The target is the MarR family protease production transcriptional regulator HPr, from Bacillaceae.

Target sequence: MEAMEFHKYLNMFRGAYKVLEEDWQRSAREIGLTLAEQHTLWIIQIEGKATMSRVAEVGLWDLSTVMQMMKRLKEKGLVQTSKNEEDLRVSYVVLTTLGEEKVEASKGFTHRLENFLDNCEANEEDLTYIYEFLRRINQTYHGDGFINWVESGAENGSSE

Starting binder sequence: SDEFEREAEGAAQMASFFALFYRQAKKEGGSPKKVFKYLFYTILSLFYSLLLASQAERQREANS

Here is the predicted structure of the unmutated complex.
């Protein structure tokens, strides 16, 4: 890729990404959390319970960073530890009632980028373009066997 | 580590976060709009991270 083309793509992605980041950072501050703290609560809610290592893995944080963050969340009364009954060396983190309330409150914010996507009516052409771009990447690195596997399972959505 | 690498890591963290939402929304049979939004957020964050990582490598090669 020529240097000029690369910088055009980088800056267009940066511009759009900054809208996304600012939206989510603002909503985290409105519930009294850093962005990382908010992400951690969402991870725990989705998983049901999580070890410190699992949070670090999903959030792409150092374990020491996760431990410091969990200390702060515990002090705020948003999470609590629980021992694995089968292996007491394993501690899980779960949301408290207040932690669940914070996560539900965070879902009440409407973000600028969300409004943009709703108003552009995320049409079939946009989805098709993104899908075909990803399809080319996957075909190059994973071959037609993978593509056929994905595409033969397409579509009519099952709930679960 | 340089500024590009740190920012790339932050964007990768966002991508991982939205990928989890994407998977959860699909599993629960979420509306097509909801699934698309989380997929789009994941893609945006991931490509930004990859472009930043590429910029960091280009800078190291230029400084070597």
């Amino acid at each position: 890729m020529e240097a000029m083309e690369f910088h055009k793509y980088l800056n267009m992605f940066r511009g759009a990404y900054k809208v996304l980041e600012e939206d989510w950072q603002r909503s985290a501050r409105e519930i009294g959390l850093t962005l990382a703290e908010q992400h951690t609560l969402w991870i725990i809610q989705i998983e049901g319970k999580a070890t410190m290592s699992r949070v670090a893995e999903v959030g792409l944080w150092d374990l020491s960073t996760v431990m410091q963050m969990m200390k702060r969340l515990k002090e705020k009364g948003l999470v609590q530890t629980s021992k694995n009954e089968e292996d007491l060396r394993v501690s899980y983190v779960v949301l408290t009632t207040l932690g669940e309330e914070k996560v539900e409150a965070s879902k009440g914010f409407t973000h600028r980028l969300e409004n943009f996507l709703d108003n552009c009516e995320a049409n079939e052409e946009d989805l098709t373009y993104i899908y075909e771009f990803l399809r080319r990447i996957n075909q190059t690195y994973h071959g037609d066997g993978f593509i056929n596997w994905v595409e033969s399972g397409a579509e009519n959505g099952s709930s679960e | 580590s340089d500024e590009f690498e740190r920012e790339a890591e932050g964007a990768a963290q966002m991508a991982s976060f939205f990928a989890l939402f994407y998977r959860q929304a699909k599993k629960e049979g979420g509306s097509p709009k909801k699934v698309f939004k989380y997929l789009f957020y994941t893609i945006l964050s991931l490509f930004y991270s990859l472009l930043l990582a590429s910029q960091a490598e280009r800078q190291r090669e230029a400084n070597s």

All structures and binding effects here are computed, not measured.

The first step is L20->M, in binder helix 1. Under this edit, predicted binding is essentially unaffected. Methionine lies against target I43 and I46 just as leucine does, so either seems to suit this hydrophobic patch. The starting design remains the incumbent, the best design so far, on which each edit is made.

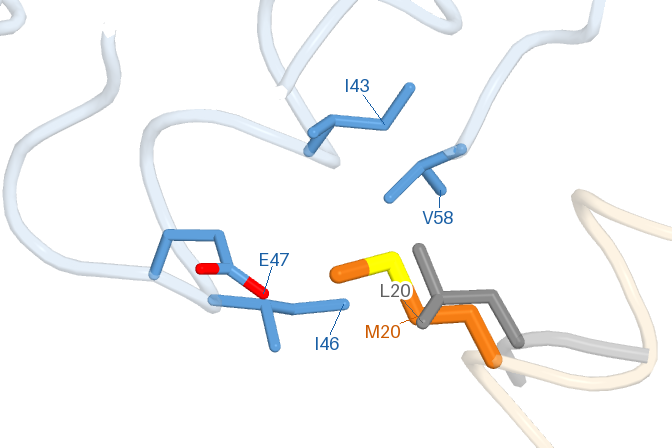
L20->M beside target I43, I46, E47 and V58, with the old side chain gray, the new one orange and target residues blue. In every panel, a dashed line is a polar contact in that particular model; the text follows the consensus of the predictions, so the two can differ.

Next is S45->I, in helix 2. Judged against the incumbent, the variant's modelled hold is far looser. Serine sits against target Y17, whereas with isoleucine the complex cannot be placed reliably. A branched side chain may be too bulky here.

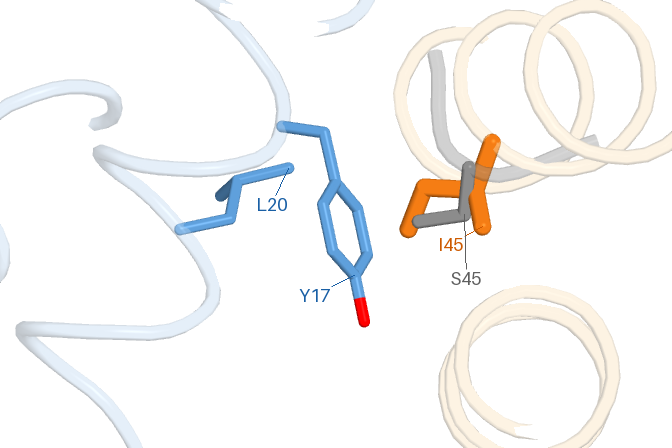
S45->I with target Y17 and L20.

The S54->I variant, also in helix 2, is predicted to bind far more avidly than the incumbent. Both residues touch target F6, but isoleucine presumably offers the ring more nonpolar surface than a small hydroxyl side chain can. This variant becomes the incumbent.

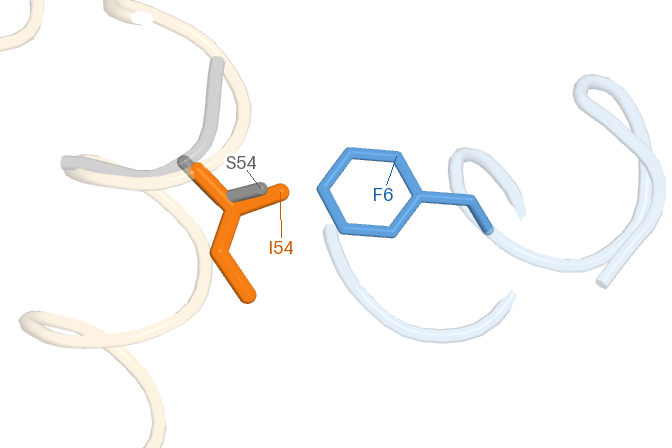
S54->I with target F6.

Under F18->M, in helix 1, predicted binding is much worse. Phenylalanine rests on target L20 and W24, while the methionine variant yields no trustworthy bound structure. The ring may help seat this version of the binder, though there are no new contacts to compare.

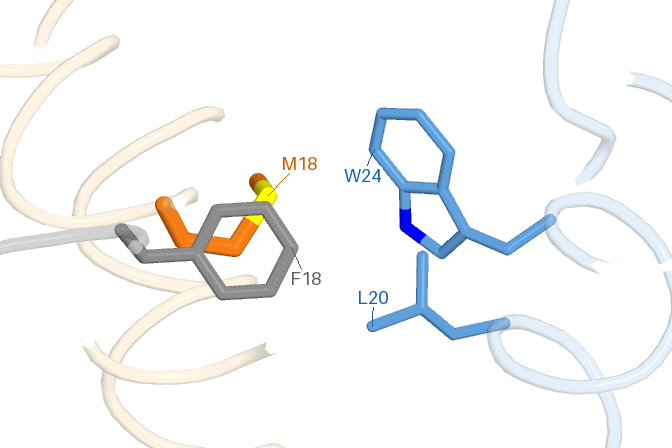
F18->M with target L20 and W24.

Judged against the incumbent, the F18->L variant's computed hold is looser. Leucine keeps the contact with target W24 but no longer reaches target L20, suggesting that it fills the site less fully. Binder F18 stays.

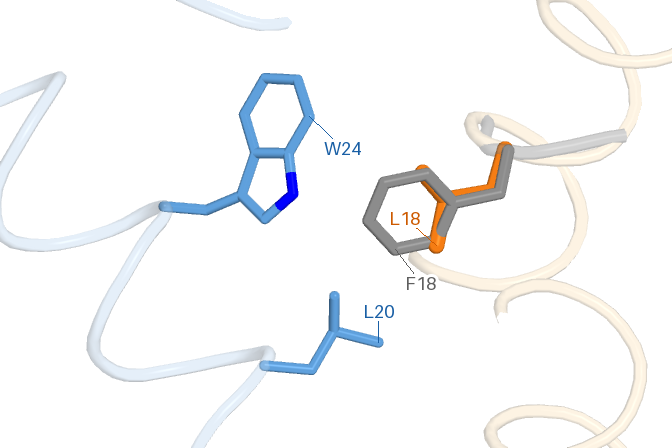
F18->L with target L20 and W24.

The F47->Y variant, in helix 2, is expected to bind less avidly than the incumbent. Either ring meets target F13 and L134, while elsewhere binder L20 loses touch with target V58. The added hydroxyl may be poorly accommodated among these nonpolar neighbours, and the edit is dropped.

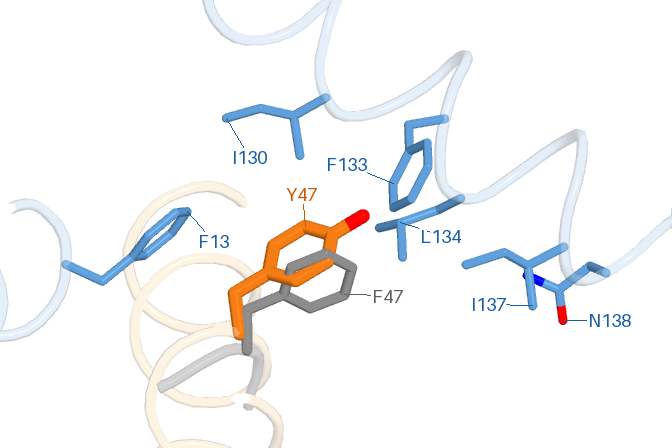
F47->Y with target F13, I130, F133, L134, I137 and N138.

Under G30->A, in the loop between the binder's helices, predicted binding is worse. Neither residue touches the target consistently, so contacts do not explain the result. The turn may need a backbone shape that glycine adopts more easily.

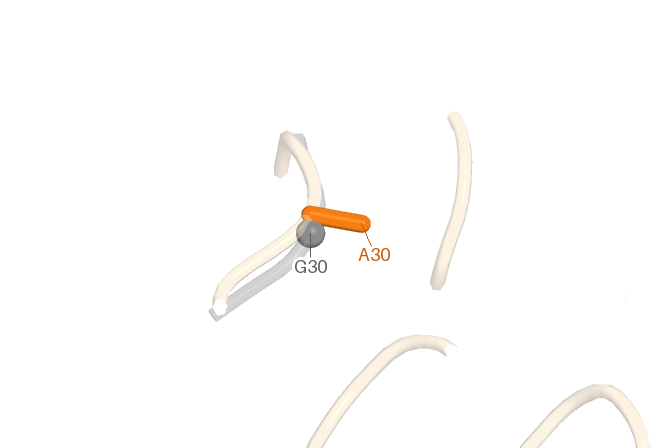
G30->A, with the old binder laid onto the new pose and no target residue near enough to draw.

The next step is F21->L, in helix 1. Judged against the incumbent, the variant's modelled hold is firmer. Leucine keeps phenylalanine's contacts with target W42 and I46, and binder R58 gains a hydrogen bond to the backbone of target M1. The smaller side chain perhaps lets the binder settle more comfortably. The edit is carried forward.

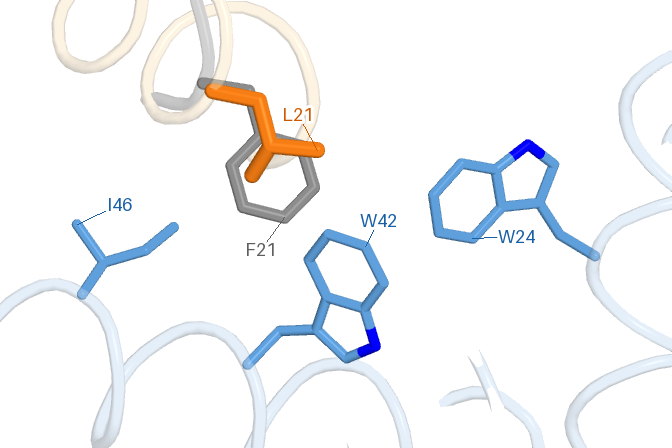
F21->L with target W24, W42 and I46.

The A12->M variant, in helix 1, is predicted to bind about as well as the incumbent. Alanine only grazes target L60, whereas methionine lies against it, and binder L51 picks up target Y9. The extra contact apparently adds little, and alanine stays.

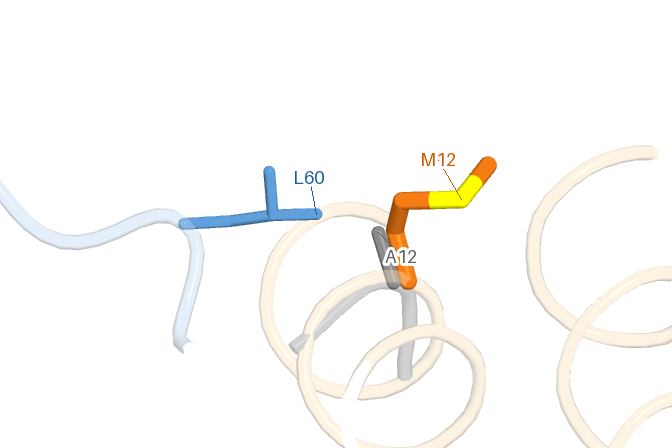
A12->M with target L60.

Under A11->W, one position earlier, computed binding is much worse. Alanine sits against target Y17, and with tryptophan no dependable binding arrangement emerges. There is probably too little room for an indole ring.

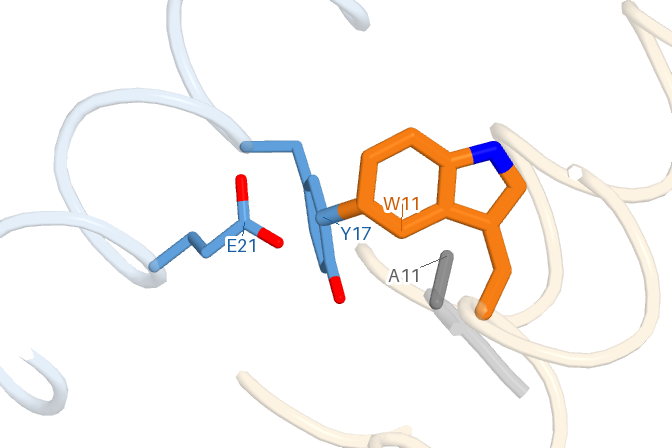
A11->W with target Y17 and E21.

In helix 2, the next edit is L52->A. Judged against the incumbent, the variant's predicted hold is firmer. Leucine leans on target L10, which alanine hardly reaches. However, binder F4 now meets target L10 and R14, and binder E3 forms a salt bridge with that arginine. Binder F36 loses target N123, and binder R58 loses its bond to target M1. Trimming the side chain plausibly lets the start of helix 1 approach the target, outweighing those losses. This variant becomes the incumbent.

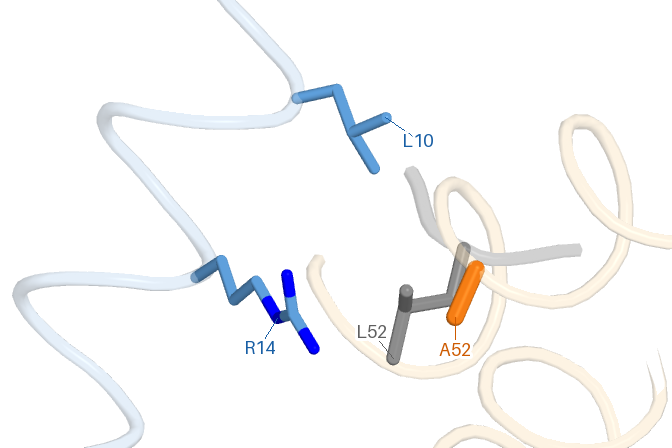
L52->A with target L10 and R14.

The F17->H variant, in helix 1, is expected to bind far less avidly than the incumbent. Phenylalanine nestles among target W24, H39 and W42; histidine keeps H39 and W42 but loses W24. Binder L20, L21 and L44 also part from target V58, I46 and F13, respectively. A smaller, more polar ring seems a poor match for this aromatic pocket.

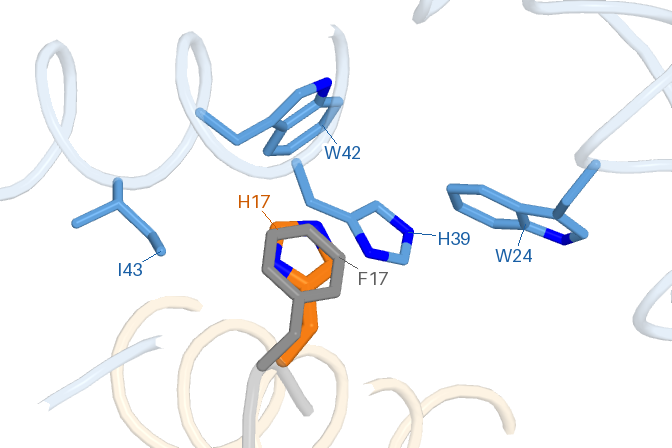
F17->H with target W24, H39, W42 and I43.

Under F18->M, now made on an incumbent that includes F21->L and L52->A, predicted binding is about unchanged. Methionine touches target W24 but gives up target L20. Helix 1 contacts shift: the backbone of binder G10 hydrogen-bonds to target Y17, binder M14 trades target H39 for E21, and binder F17 gains target L35, while binder L20 and L21 lose target V58 and I46. The gains may offset the losses. Since the same edit fared much worse earlier, its cost appears to depend on the rest of the binder. It is not kept.

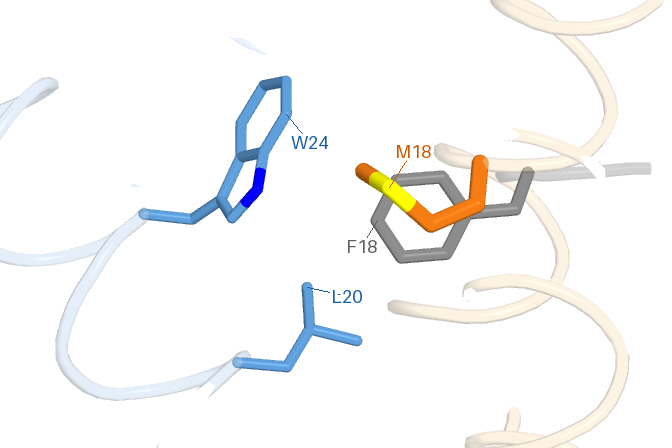
F18->M on the later incumbent, with target L20 and W24.

Judged against the incumbent, the F47->W variant's modelled hold is neither firmer nor looser. In this incumbent phenylalanine touches only target F13, and tryptophan adds target L134. The site seems to accept a larger, mostly nonpolar ring without rewarding it, so binder F47 stays.

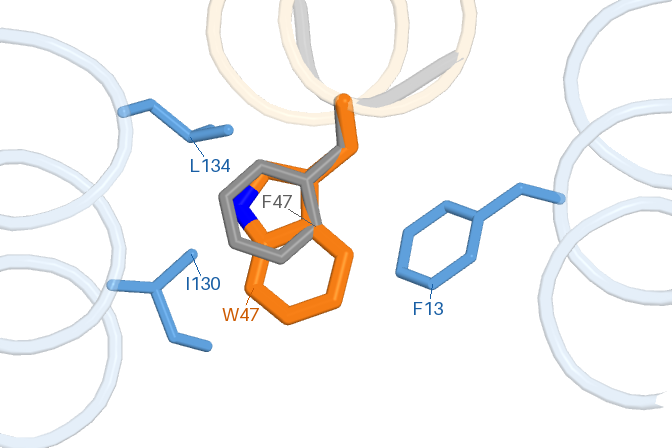
F47->W with target F13, I130 and L134, the old binder laid onto the new pose.

The F17->N variant is predicted to bind far less avidly than the incumbent. Asparagine hydrogen-bonds to target H39 and still touches target W42 but, like histidine, loses target W24. Elsewhere, binder M14 gains target L20, binder F47 gains target L134, and binder L21 loses target I46. The new contacts apparently cannot make up for burying a phenyl ring in the pocket.

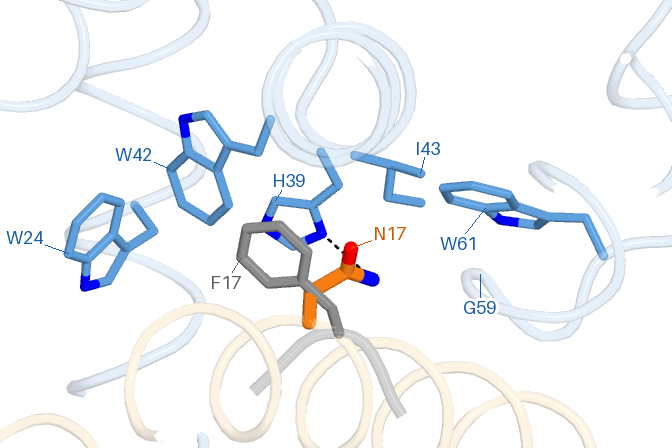
F17->N with target W24, H39, W42, I43, G59 and W61.

Under A11->I, computed binding is much worse. Isoleucine still meets target Y17, but binder F4 loses target R14, even as binder F40 and F47 gain target L127 and L134. Together with the tryptophan result, this suggests that bulk at position 11 disturbs the seating of helix 1.

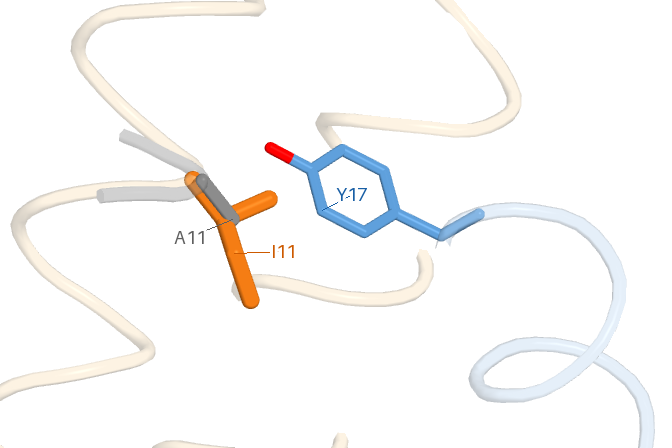
A11->I with target Y17.

Earlier in helix 1 lies the edit E7->D. Judged against the incumbent, the variant's predicted hold is much the same. Both acids form salt bridges with target R14 and K18, so the shorter side chain seems sufficient. The incumbent stands.

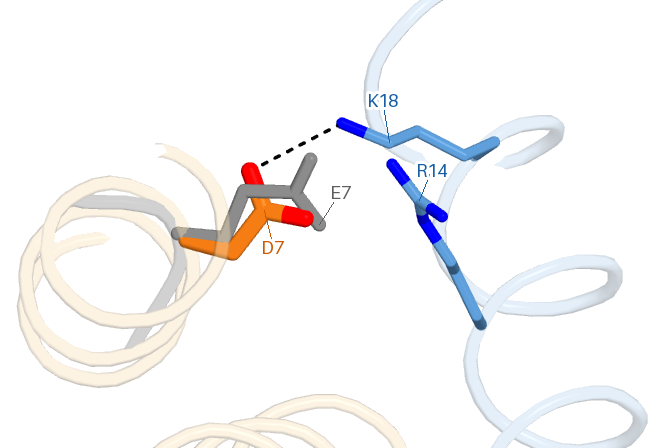
E7->D with target R14 and K18.

The best design overall carries S54->I, F21->L and L52->A. It is predicted to bind far better than the start, with a confidently modelled interface.

Final binder sequence: SDEFEREAEGAAQMASFFALLYRQAKKEGGSPKKVFKYLFYTILSLFYSLLAAIQAERQREANS

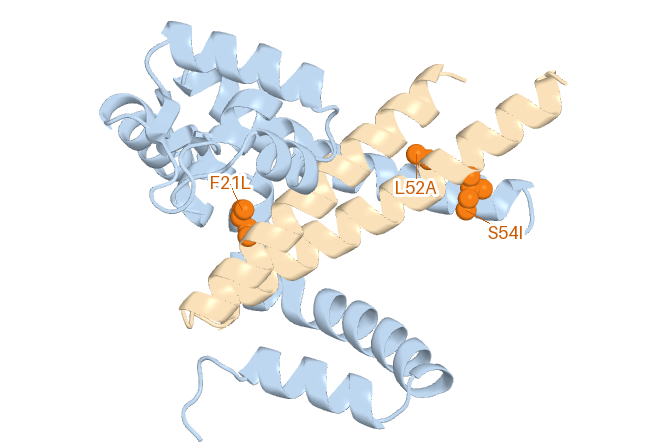
The final complex, with the target pale blue, the binder pale orange and the side chains from F21->L, L52->A and S54->I as orange spheres.

Against this target, the predictions favor a pair of helices presenting a largely hydrophobic face. On binder helix 1, they favor phenylalanine at 17 for the pocket of target W24, H39 and W42, and leucine over phenylalanine at 21. Phenylalanine is the safest choice at 18, although methionine matches it in one background, and leucine or methionine serves at 20. Acidic residues at binder 3 and 7 pair with the basic patch of target R14 and K18, with either acid acceptable at 7.

On helix 2, the predictions favor hydrophobic isoleucine at 54 against target F6, phenylalanine or tryptophan at 47 against target F13, and a small alanine at 52. Binder L44, Y48 and L51 also surround target F13 in the model, though no edit tests them. The changes to avoid are added bulk at binder 11 and 45, which both face target Y17, smaller polar residues at 17, leucine at 18, tyrosine at 47, and alanine in place of the loop glycine at 30.